# Antibody Fv mutations against a 4'-phosphopantetheinyl transferase domain-containing protein

The target was a 4'-phosphopantetheinyl transferase domain-containing protein from Candidatus Kaiserbacteria.

Target sequence: MNIGIDIVRISRVEEMLRDPVRAGEVFAPEEMTADIQTMAGRFAAKEAYFKAVGEKRDWKSVLVLKHEGGMPYLVCPEENRAKVSISHDGDYATAIVLIE

Starting Fv, numbered sequentially along each chain: VH: EVQLVESGGGLVQPGGSLRLSCAASGFTFSDDLMSWVRQAPGKGLEWVSVIASEDLIAYADSVKGRFTISRHNSKNTLYLQMNSLRAEDTAVYYCARNENFTYVWGQGTTVTVSS VL: DIVMTQSPSFLSASVGDRVTITCRASQGVSLSLAWYQQKPGKAPKLLIYAISYLASGVPSRFSGSGSGTEFTLTISSLQPEDFATYYCQQSYSLSSYTFGQGTKLEIK

Backbone model:
Amino acid sequence: MNIGIDIVRISRVEEMLRDPVRAGEVFAPEEMTADIQTMAGRFAAKEAYFKAVGEKRDWKSVLVLKHEGGMPYLVCPEENRAKVSISHDGDYATAIVLIE
Amino acid sequence: EVQLVESGGGLVQPGGSLRLSCAASGFTFSDDLMSWVRQAPGKGLEWVSVIASEDLIAYADSVKGRFTISRHNSKNTLYLQMNSLRAEDTAVYYCARNENFTYVWGQGTTVTVSS
Amino acid sequence: DIVMTQSPSFLSASVGDRVTITCRASQGVSLSLAWYQQKPGKAPKLLIYAISYLASGVPSRFSGSGSGTEFTLTISSLQPEDFATYYCQQSYSLSSYTFGQGTKLEIK
Repeated sequence: MNIGIDIVRISRVEEMLRDPVRAGEVFAPEEMTADIQTMAGRFAAKEAYFKAVGEKRDWKSVLVLKHEGGMPYLVCPEENRAKVSISHDGDYATAIVLIE
Repeated sequence: EVQLVESGGGLVQPGGSLRLSCAASGFTFSDDLMSWVRQAPGKGLEWVSVIASEDLIAYADSVKGRFTISRHNSKNTLYLQMNSLRAEDTAVYYCARNENFTYVWGQGTTVTVSS
Repeated sequence: DIVMTQSPSFLSASVGDRVTITCRASQGVSLSLAWYQQKPGKAPKLLIYAISYLASGVPSRFSGSGSGTEFTLTISSLQPEDFATYYCQQSYSLSSYTFGQGTKLEIK
């Protein structure tokens, strides 16, 4: 069982999203939305995932999606063993990933 | 229920222009990734354009500089402005919601570019 | 652009048969691989997303697998309503989405 956590300034992700090439290196199109807070949360979730697996992988080897109702989930090689929670407050987004 | 209805197709001469509309209902339009996909008669599917936000827009090489995707969030409407039309642009044009691999496709609108 | 090549382009099979359609990408697409079904005169319908995830309302006889550059769609027991054209699609980056050329499946 491994745990990763990350915190990111929302403005950092907002700046990255102004460059489609750079955004496309990190996010699959199906992860993209106009809601900057959501995108910052997804970025933090990918960083937390890499910490939980213990290595940096291709950014798009994990997808951060959401169920109807808004609850986030991961599509990744660890499948349903990987769980995620995302929060934001003020200028920051944070995510925690657990791999059982 | 999520619905997408395309309109604005028709017959147009080469070099002409058309504006396609896609009316959306049943979801929060302003946040969703939206796209246009076309299908020429008897051919496969071809992606045309996608919009996630004002800063995140992309086009297929075959339409760059001629087509412009846009959205009007208060009207729940996606647009495709097609200029300098060519015979090879003849197709059924679908609008689609692609965010989160959650998809809804419209019924399509037919564009015919012919002399 | 990432070229998606489907095999076979045309397939004829009987009800009850197991059918496999293959899609090969010219470079890795990671998890960004989907399968669509399209019946004549209708819009495409999503079957499989992210390689192997079954879309809502899709019968369990459909399954997807693969990794890297090679992917498959399997129908475990073909039904009469499964005659259609099947497309794979990659969506690895915002600047390019590409579809395979399609596989037309006819039911004997």

All structures and binding effects here were computed rather than measured, so they may be mistaken.

## Candidate 1: light p.Tyr53Met

Light p.Tyr53Met was expected to make little difference, so the starting design remained the running best. In CDR-L2, Tyr53 rested against Val75 on a target strand, and methionine did the same. Either side chain offers a nonpolar surface to valine, which may explain the tie. Elsewhere, light Ser30 gained a hydrogen bond to target Asp58, and heavy Leu56 lost touch with target Leu17.

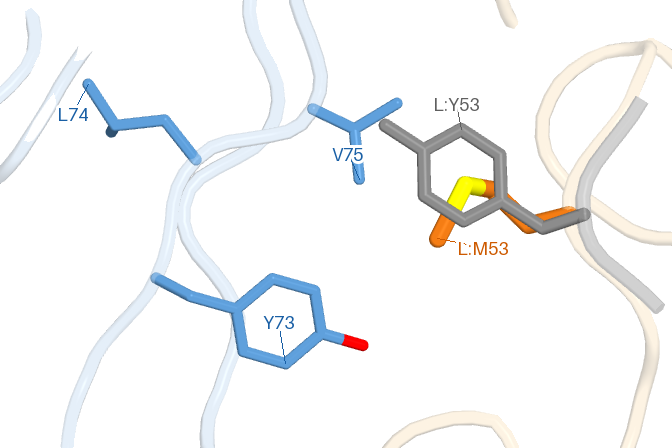
Light p.Tyr53Met beside target Tyr73, Leu74 and Val75, with the old side chain in gray, the new one in orange and target residues in blue. Only one of the repeated predictions is pictured each time, with dashes for its possible hydrogen bonds; the description keeps to bonds found in a majority of the models.

## Candidate 2: light p.Ala55Gln

With light p.Ala55Gln, predicted binding stayed about level, and the mutation was left behind. Neither residue at this CDR-L2 position made lasting contact with the target, so the added amide apparently had no partner there.

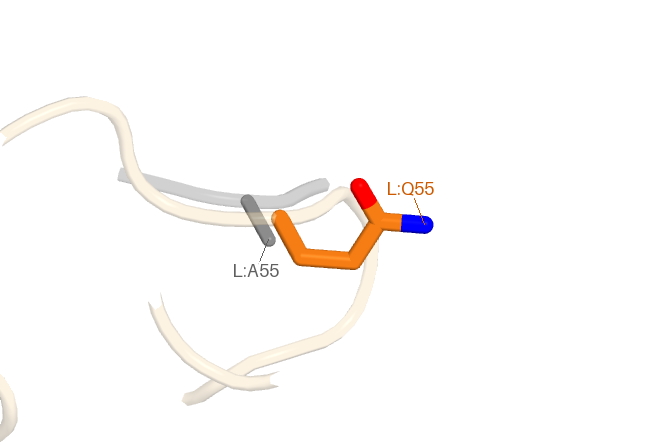
Light p.Ala55Gln, with no target residue near enough to be drawn.

## Candidate 3: heavy p.Ser53Phe + p.Asn98Val

Heavy p.Ser53Phe + p.Asn98Val was expected to hurt and was dropped. In CDR-H2, Ser53 touched target Ala34, while phenylalanine also reached Leu17 and Thr33. In CDR-H3, valine sat against target Glu30, which Asn98 had only grazed. Heavy Leu56, meanwhile, lost its contact with Leu17.

The ring may have competed with that leucine, or valine may have been a poor neighbor for a carboxylate. Neither mutation was tested alone, so the cause stayed open.

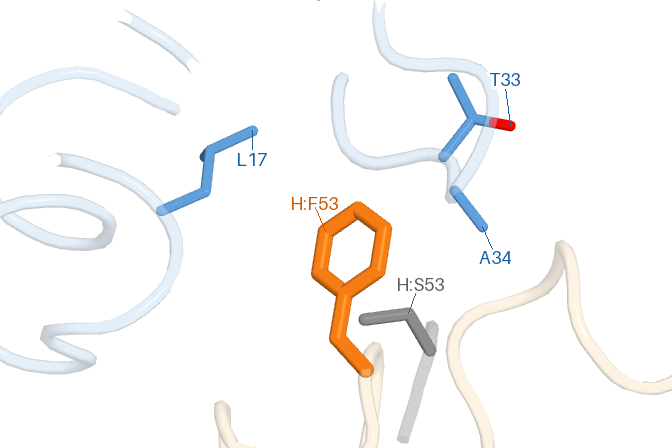
Heavy p.Ser53Phe with target Leu17, Thr33 and Ala34.

## Candidate 4: light p.Ser30Phe + p.Leu31Trp

Light p.Ser30Phe + p.Leu31Trp was expected to help, and this CDR-L1 pair became part of the running best. Phenylalanine traded the serine's hydrogen bond to the target Lys60 backbone for packing against Asp58, Lys60 and Ser61.

Leu31 had touched target Ser61, Val62, Leu63 and Val75. Tryptophan gave up Val62, extended to Cys76 and Pro77, and hydrogen-bonded to the Ser61 backbone. Broad rings plausibly covered this largely nonpolar patch better, although the gain could not be divided between the mutations. It came despite light Tyr49 losing its hydrogen bond to target Tyr73.

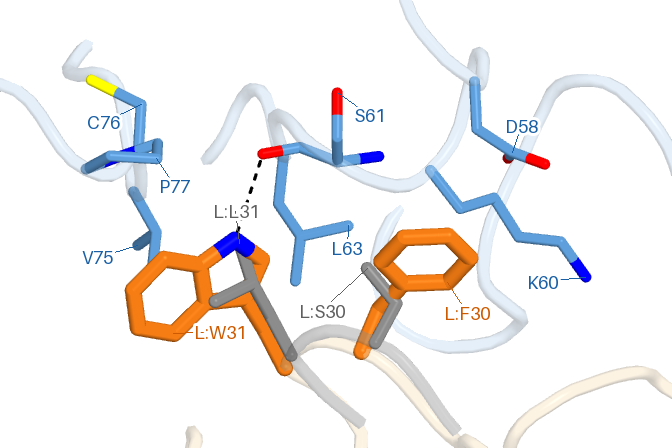
Light p.Ser30Phe + p.Leu31Trp with target Asp58, Lys60, Ser61, Leu63, Val75, Cys76 and Pro77.

## Candidate 5: heavy p.Glu99Pro

Next came heavy p.Glu99Pro, which was expected to help and was carried forward. The CDR-H3 glutamate only brushed target Glu30, and proline made similarly faint contact with Glu30 and Met32. Light Tyr49 recovered its bond to target Tyr73, while heavy Ser53 and Leu56 lost contact with target Ala34 and Leu17, respectively.

These shifts did not clearly explain the gain. Removing a negative charge near Glu30 may have eased repulsion, and proline, which restricts the backbone, may have steadied the loop.

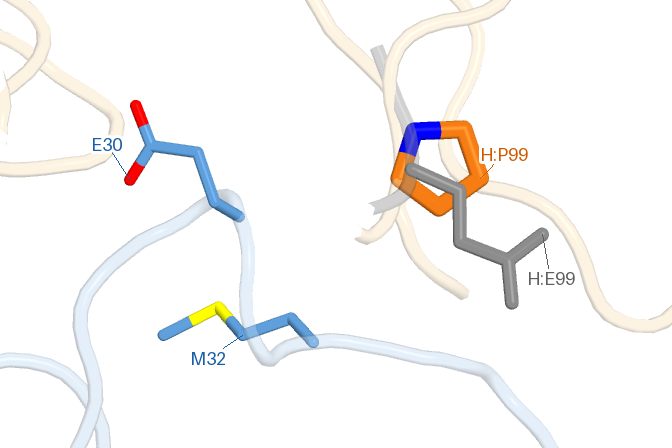
Heavy p.Glu99Pro near target Glu30 and Met32.

## Candidate 6: heavy p.Phe101Ala

The mutation heavy p.Phe101Ala was expected to help, giving a new running best. Phe101 in CDR-H3 lay against target Glu30, Leu63 and Leu65, whereas alanine kept only Glu30. Heavy Tyr103 also lost a hydrogen bond to Glu30.

Contacts alone could not account for the improvement. Perhaps the ring had crowded the loop, and a methyl group let it settle more comfortably.

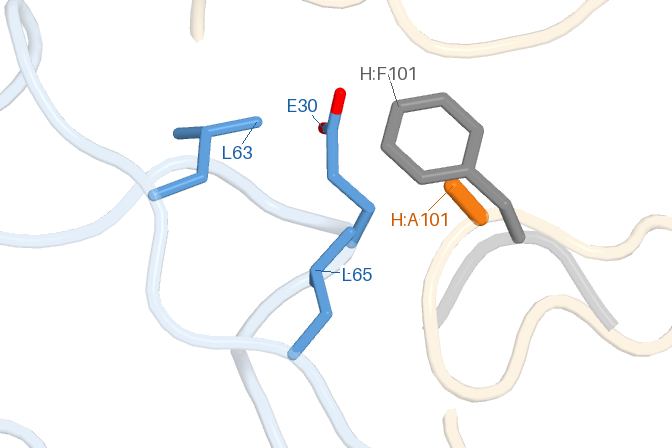
Heavy p.Phe101Ala with target Glu30, Leu63 and Leu65.

## Candidate 7: heavy p.Asn100Lys

Heavy p.Asn100Lys was expected to hurt, so asparagine stayed. This CDR-H3 residue formed a backbone-to-backbone hydrogen bond with target Glu30, bonded to Arg42 and the Lys66 backbone, and nestled against Leu65 and Lys66. Lysine held no stable contact, and neighboring heavy Ala101 came away from Glu30.

A short, neutral amide can both donate and accept hydrogen bonds. Lysine's side chain is longer and only donates, and its positive charge probably sat badly near Arg42 and Lys66.

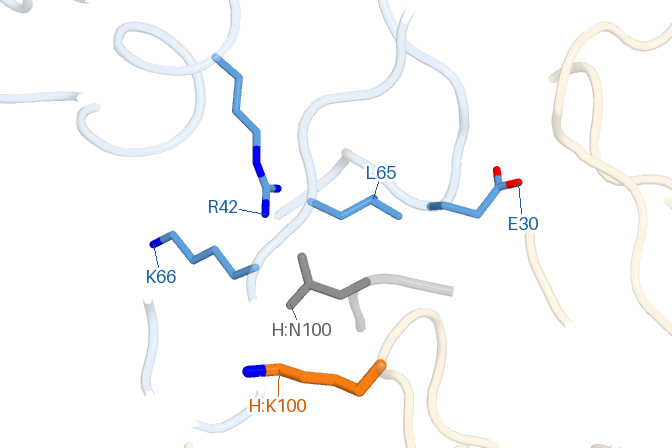
Heavy p.Asn100Lys with target Glu30, Arg42, Leu65 and Lys66.

## Candidate 8: light p.Tyr53Arg

Light p.Tyr53Arg was expected neither to help nor to hurt appreciably, and the running best stood. Arginine lay against target Tyr73 and Val75 just as tyrosine did in this background, though heavy Asn100 lost its backbone bond to target Glu30. Together with the methionine result, this suggested that reach mattered more here than an aromatic ring.

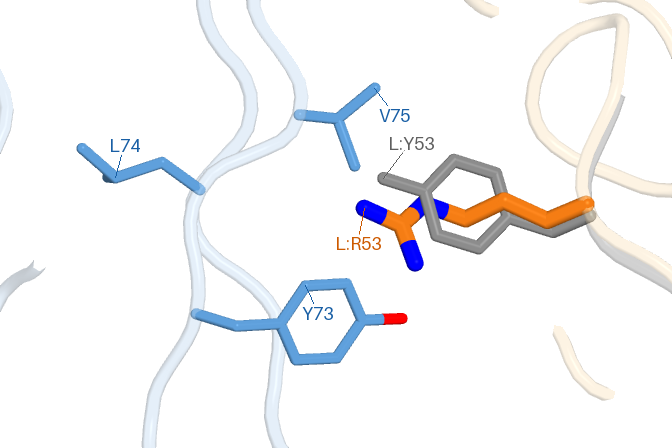
Light p.Tyr53Arg beside target Tyr73, Leu74 and Val75.

## Candidate 9: heavy p.Asn100Tyr

A different replacement, heavy p.Asn100Tyr, was expected to hurt and was discarded. Tyrosine touched target Glu30 and Leu65 but preserved none of the asparagine's hydrogen bonds, and heavy Ala101 again lost Glu30. Since a neutral ring and a positive chain both did worse, charge alone could not be the explanation. The site seemed to depend on asparagine's compact size and bonding geometry.

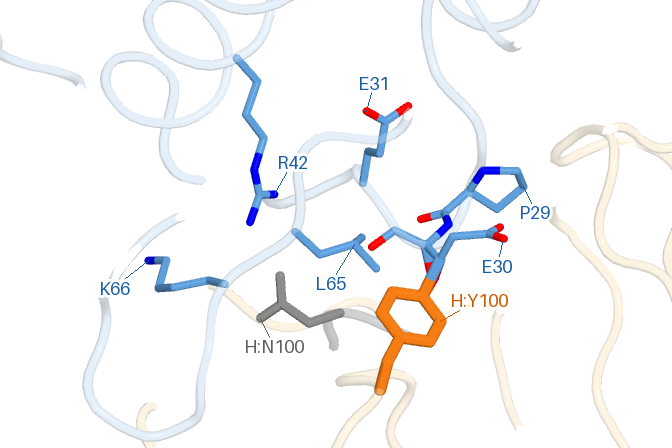
Heavy p.Asn100Tyr with target residues including Glu30, Arg42, Leu65 and Lys66.

## Candidate 10: light p.Trp31Phe

No real change in binding was expected from light p.Trp31Phe, and tryptophan was retained. Phenylalanine covered the same target residues, Ser61, Leu63, Val75, Cys76 and Pro77, without the hydrogen bond to the Ser61 backbone. Aromatic coverage therefore looked more important than that bond.

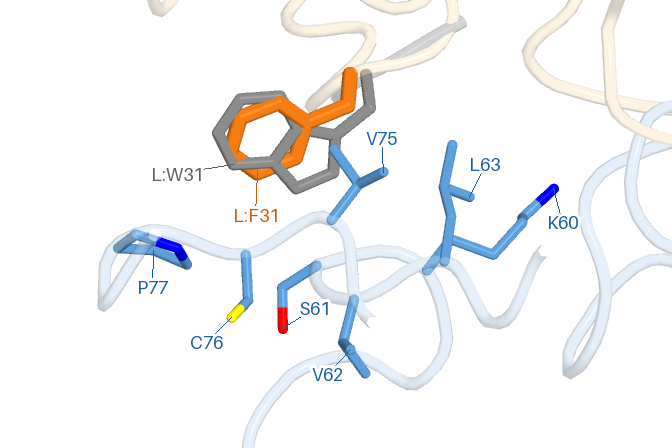
Light p.Trp31Phe with target residues including Ser61, Leu63, Val75, Cys76 and Pro77.

## Candidate 11: heavy p.Asp55Tyr

Heavy p.Asp55Tyr was expected to be roughly neutral and was not adopted. Both residues at this CDR-H2 position leaned on Arg18 in a target helix. The aspartate showed no salt bridge to it, which may be why the negative charge could go at little cost.

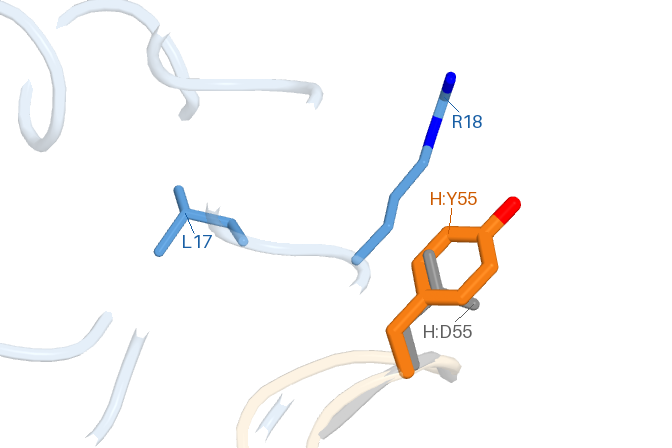
Heavy p.Asp55Tyr near target Leu17 and Arg18.

## Candidate 12: light p.Tyr92Arg

For light p.Tyr92Arg, the expected effect was negligible, leaving the running best unchanged. Tyr92 in CDR-L3 lay along target Lys60 and hydrogen-bonded to it through its own backbone. Arginine kept the bond but replaced the packing with a nearby like charge, and light Phe30 lost contact with target Ser61. The backbone bond, which needs no particular side chain, may have been the more important interaction.

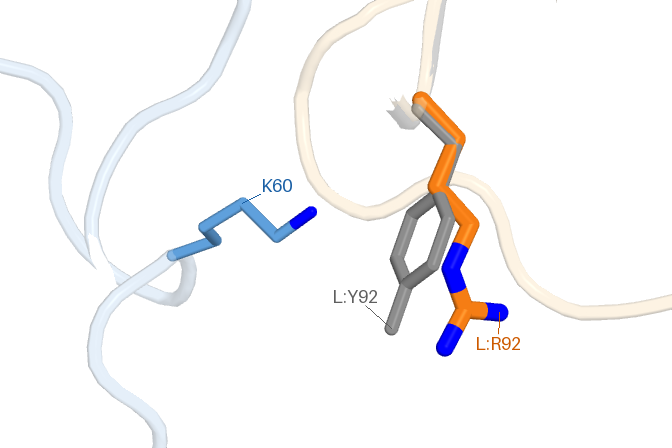
Light p.Tyr92Arg next to target Lys60.

## Candidate 13: heavy p.Asp55Gly + light p.Leu94Phe

Heavy p.Asp55Gly + light p.Leu94Phe was expected to hurt a great deal and was rejected. Where Asp55 had rested on target Arg18, glycine merely skimmed Arg18 and Pro20. In CDR-L3, Leu94 had fitted against target Pro29 and Met32, but phenylalanine kept only Met32.

Glycine may have loosened CDR-H2, and a flat ring may have matched Pro29 less well than branched leucine did. Either mutation, or both, could have been responsible.

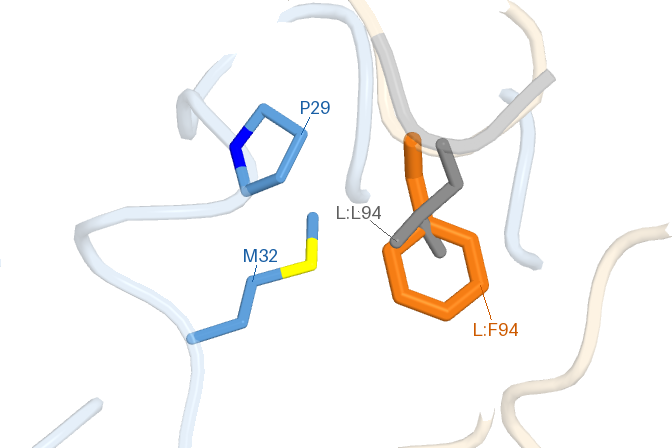
Light p.Leu94Phe with target Pro29 and Met32.

## Candidate 14: heavy p.Leu56Thr + light p.Ser91Phe

The pairing heavy p.Leu56Thr + light p.Ser91Phe was expected to hurt severely and was not kept. Leu56 in CDR-H2 had covered target Leu17 and Pro20, and Ser91 in CDR-L3 had hydrogen-bonded to target Glu30. The mutant could not be placed reliably on the target, so its contacts were unknown.

Threonine offers less nonpolar surface than leucine, and phenylalanine replaces a hydroxyl with bulk. Both were plausible causes, but they could not be separated.

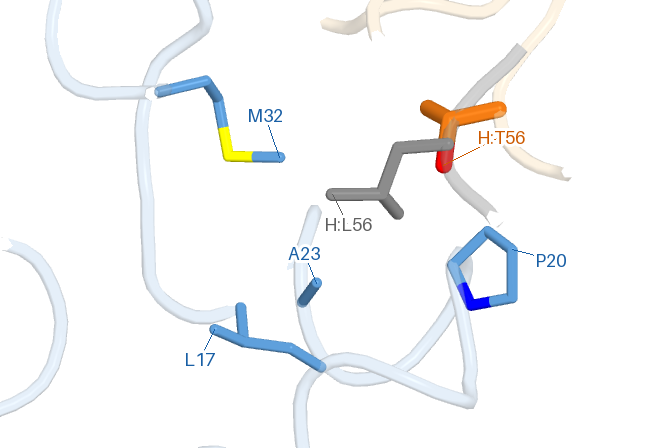
Heavy p.Leu56Thr with target Leu17, Pro20, Ala23 and Met32.

## Candidate 15: heavy p.Asp31Ser + light p.Trp31Leu

Heavy p.Asp31Ser + light p.Trp31Leu was expected to hurt, so the running best held. In CDR-H1, serine removed a like-charge pairing with target Asp35 and kept the backbone bond to Ala34, but lost the one to Thr33. Light Leu31 touched target Val62, Leu63 and Val75, giving up Ser61, Cys76 and Pro77. The reduced coverage fitted a preference for a ring there, though the heavy mutation may also have contributed.

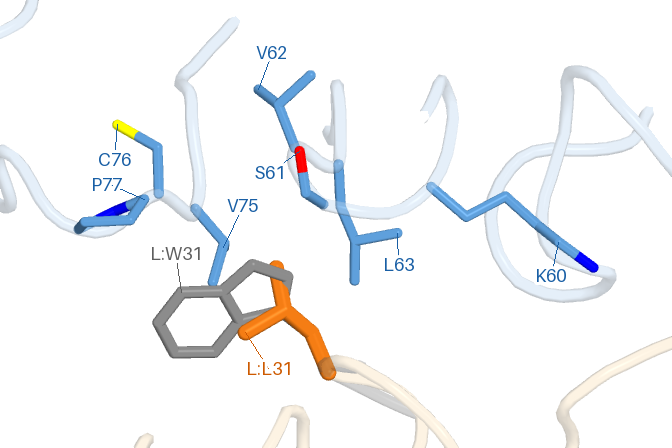
Light p.Trp31Leu with target residues including Ser61, Val62, Leu63, Val75, Cys76 and Pro77.

## The overall best design

Candidate 6 was the overall best, carrying heavy p.Glu99Pro + p.Phe101Ala and light p.Ser30Phe + p.Leu31Trp. It was predicted to bind far better than the starting Fv, with a confidently modelled interface.

Final Fv: VH: EVQLVESGGGLVQPGGSLRLSCAASGFTFSDDLMSWVRQAPGKGLEWVSVIASEDLIAYADSVKGRFTISRHNSKNTLYLQMNSLRAEDTAVYYCARNPNATYVWGQGTTVTVSS VL: DIVMTQSPSFLSASVGDRVTITCRASQGVFWSLAWYQQKPGKAPKLLIYAISYLASGVPSRFSGSGSGTEFTLTISSLQPEDFATYYCQQSYSLSSYTFGQGTKLEIK

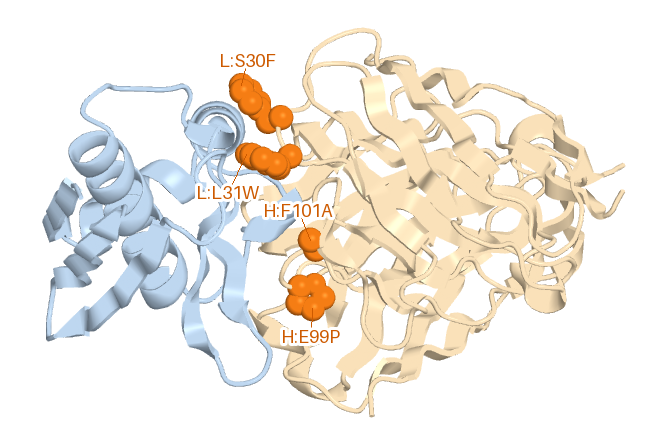
The whole final complex, with the target in pale blue, the binder in pale orange and side chains that differ from the start as orange spheres.

## What this target wanted from a binder

The predictions favored tryptophan or phenylalanine at light 31, over the target patch from Ser61 and Leu63 to Pro77, alongside light Phe30. In CDR-H3 they favored heavy Asn100, bonding to target Glu30, Arg42 and Lys66, flanked by proline at 99 and a small alanine at 101.

The best model also had light Ser32 and Ser91 offering hydroxyls to target Glu30, and heavy Asp31 bonding through its backbone to Thr33 and Ala34. Nonpolar contact came from heavy Leu56 on target Leu17 and Pro20, and from heavy Leu33 and light Leu94 and Tyr97 around Pro29. These positions were not tested individually.

Light 53, 55 and 92 and heavy 55 tolerated the single mutations tried, without predicted gain. The predictions argued against lysine or tyrosine at heavy 100, and against keeping glutamate at heavy 99 or phenylalanine at heavy 101. They were especially unfavorable to heavy Gly55 with light Phe94 and to heavy Thr56 with light Phe91, pairs that each trimmed a CDR-H2 side chain while adding bulk to CDR-L3.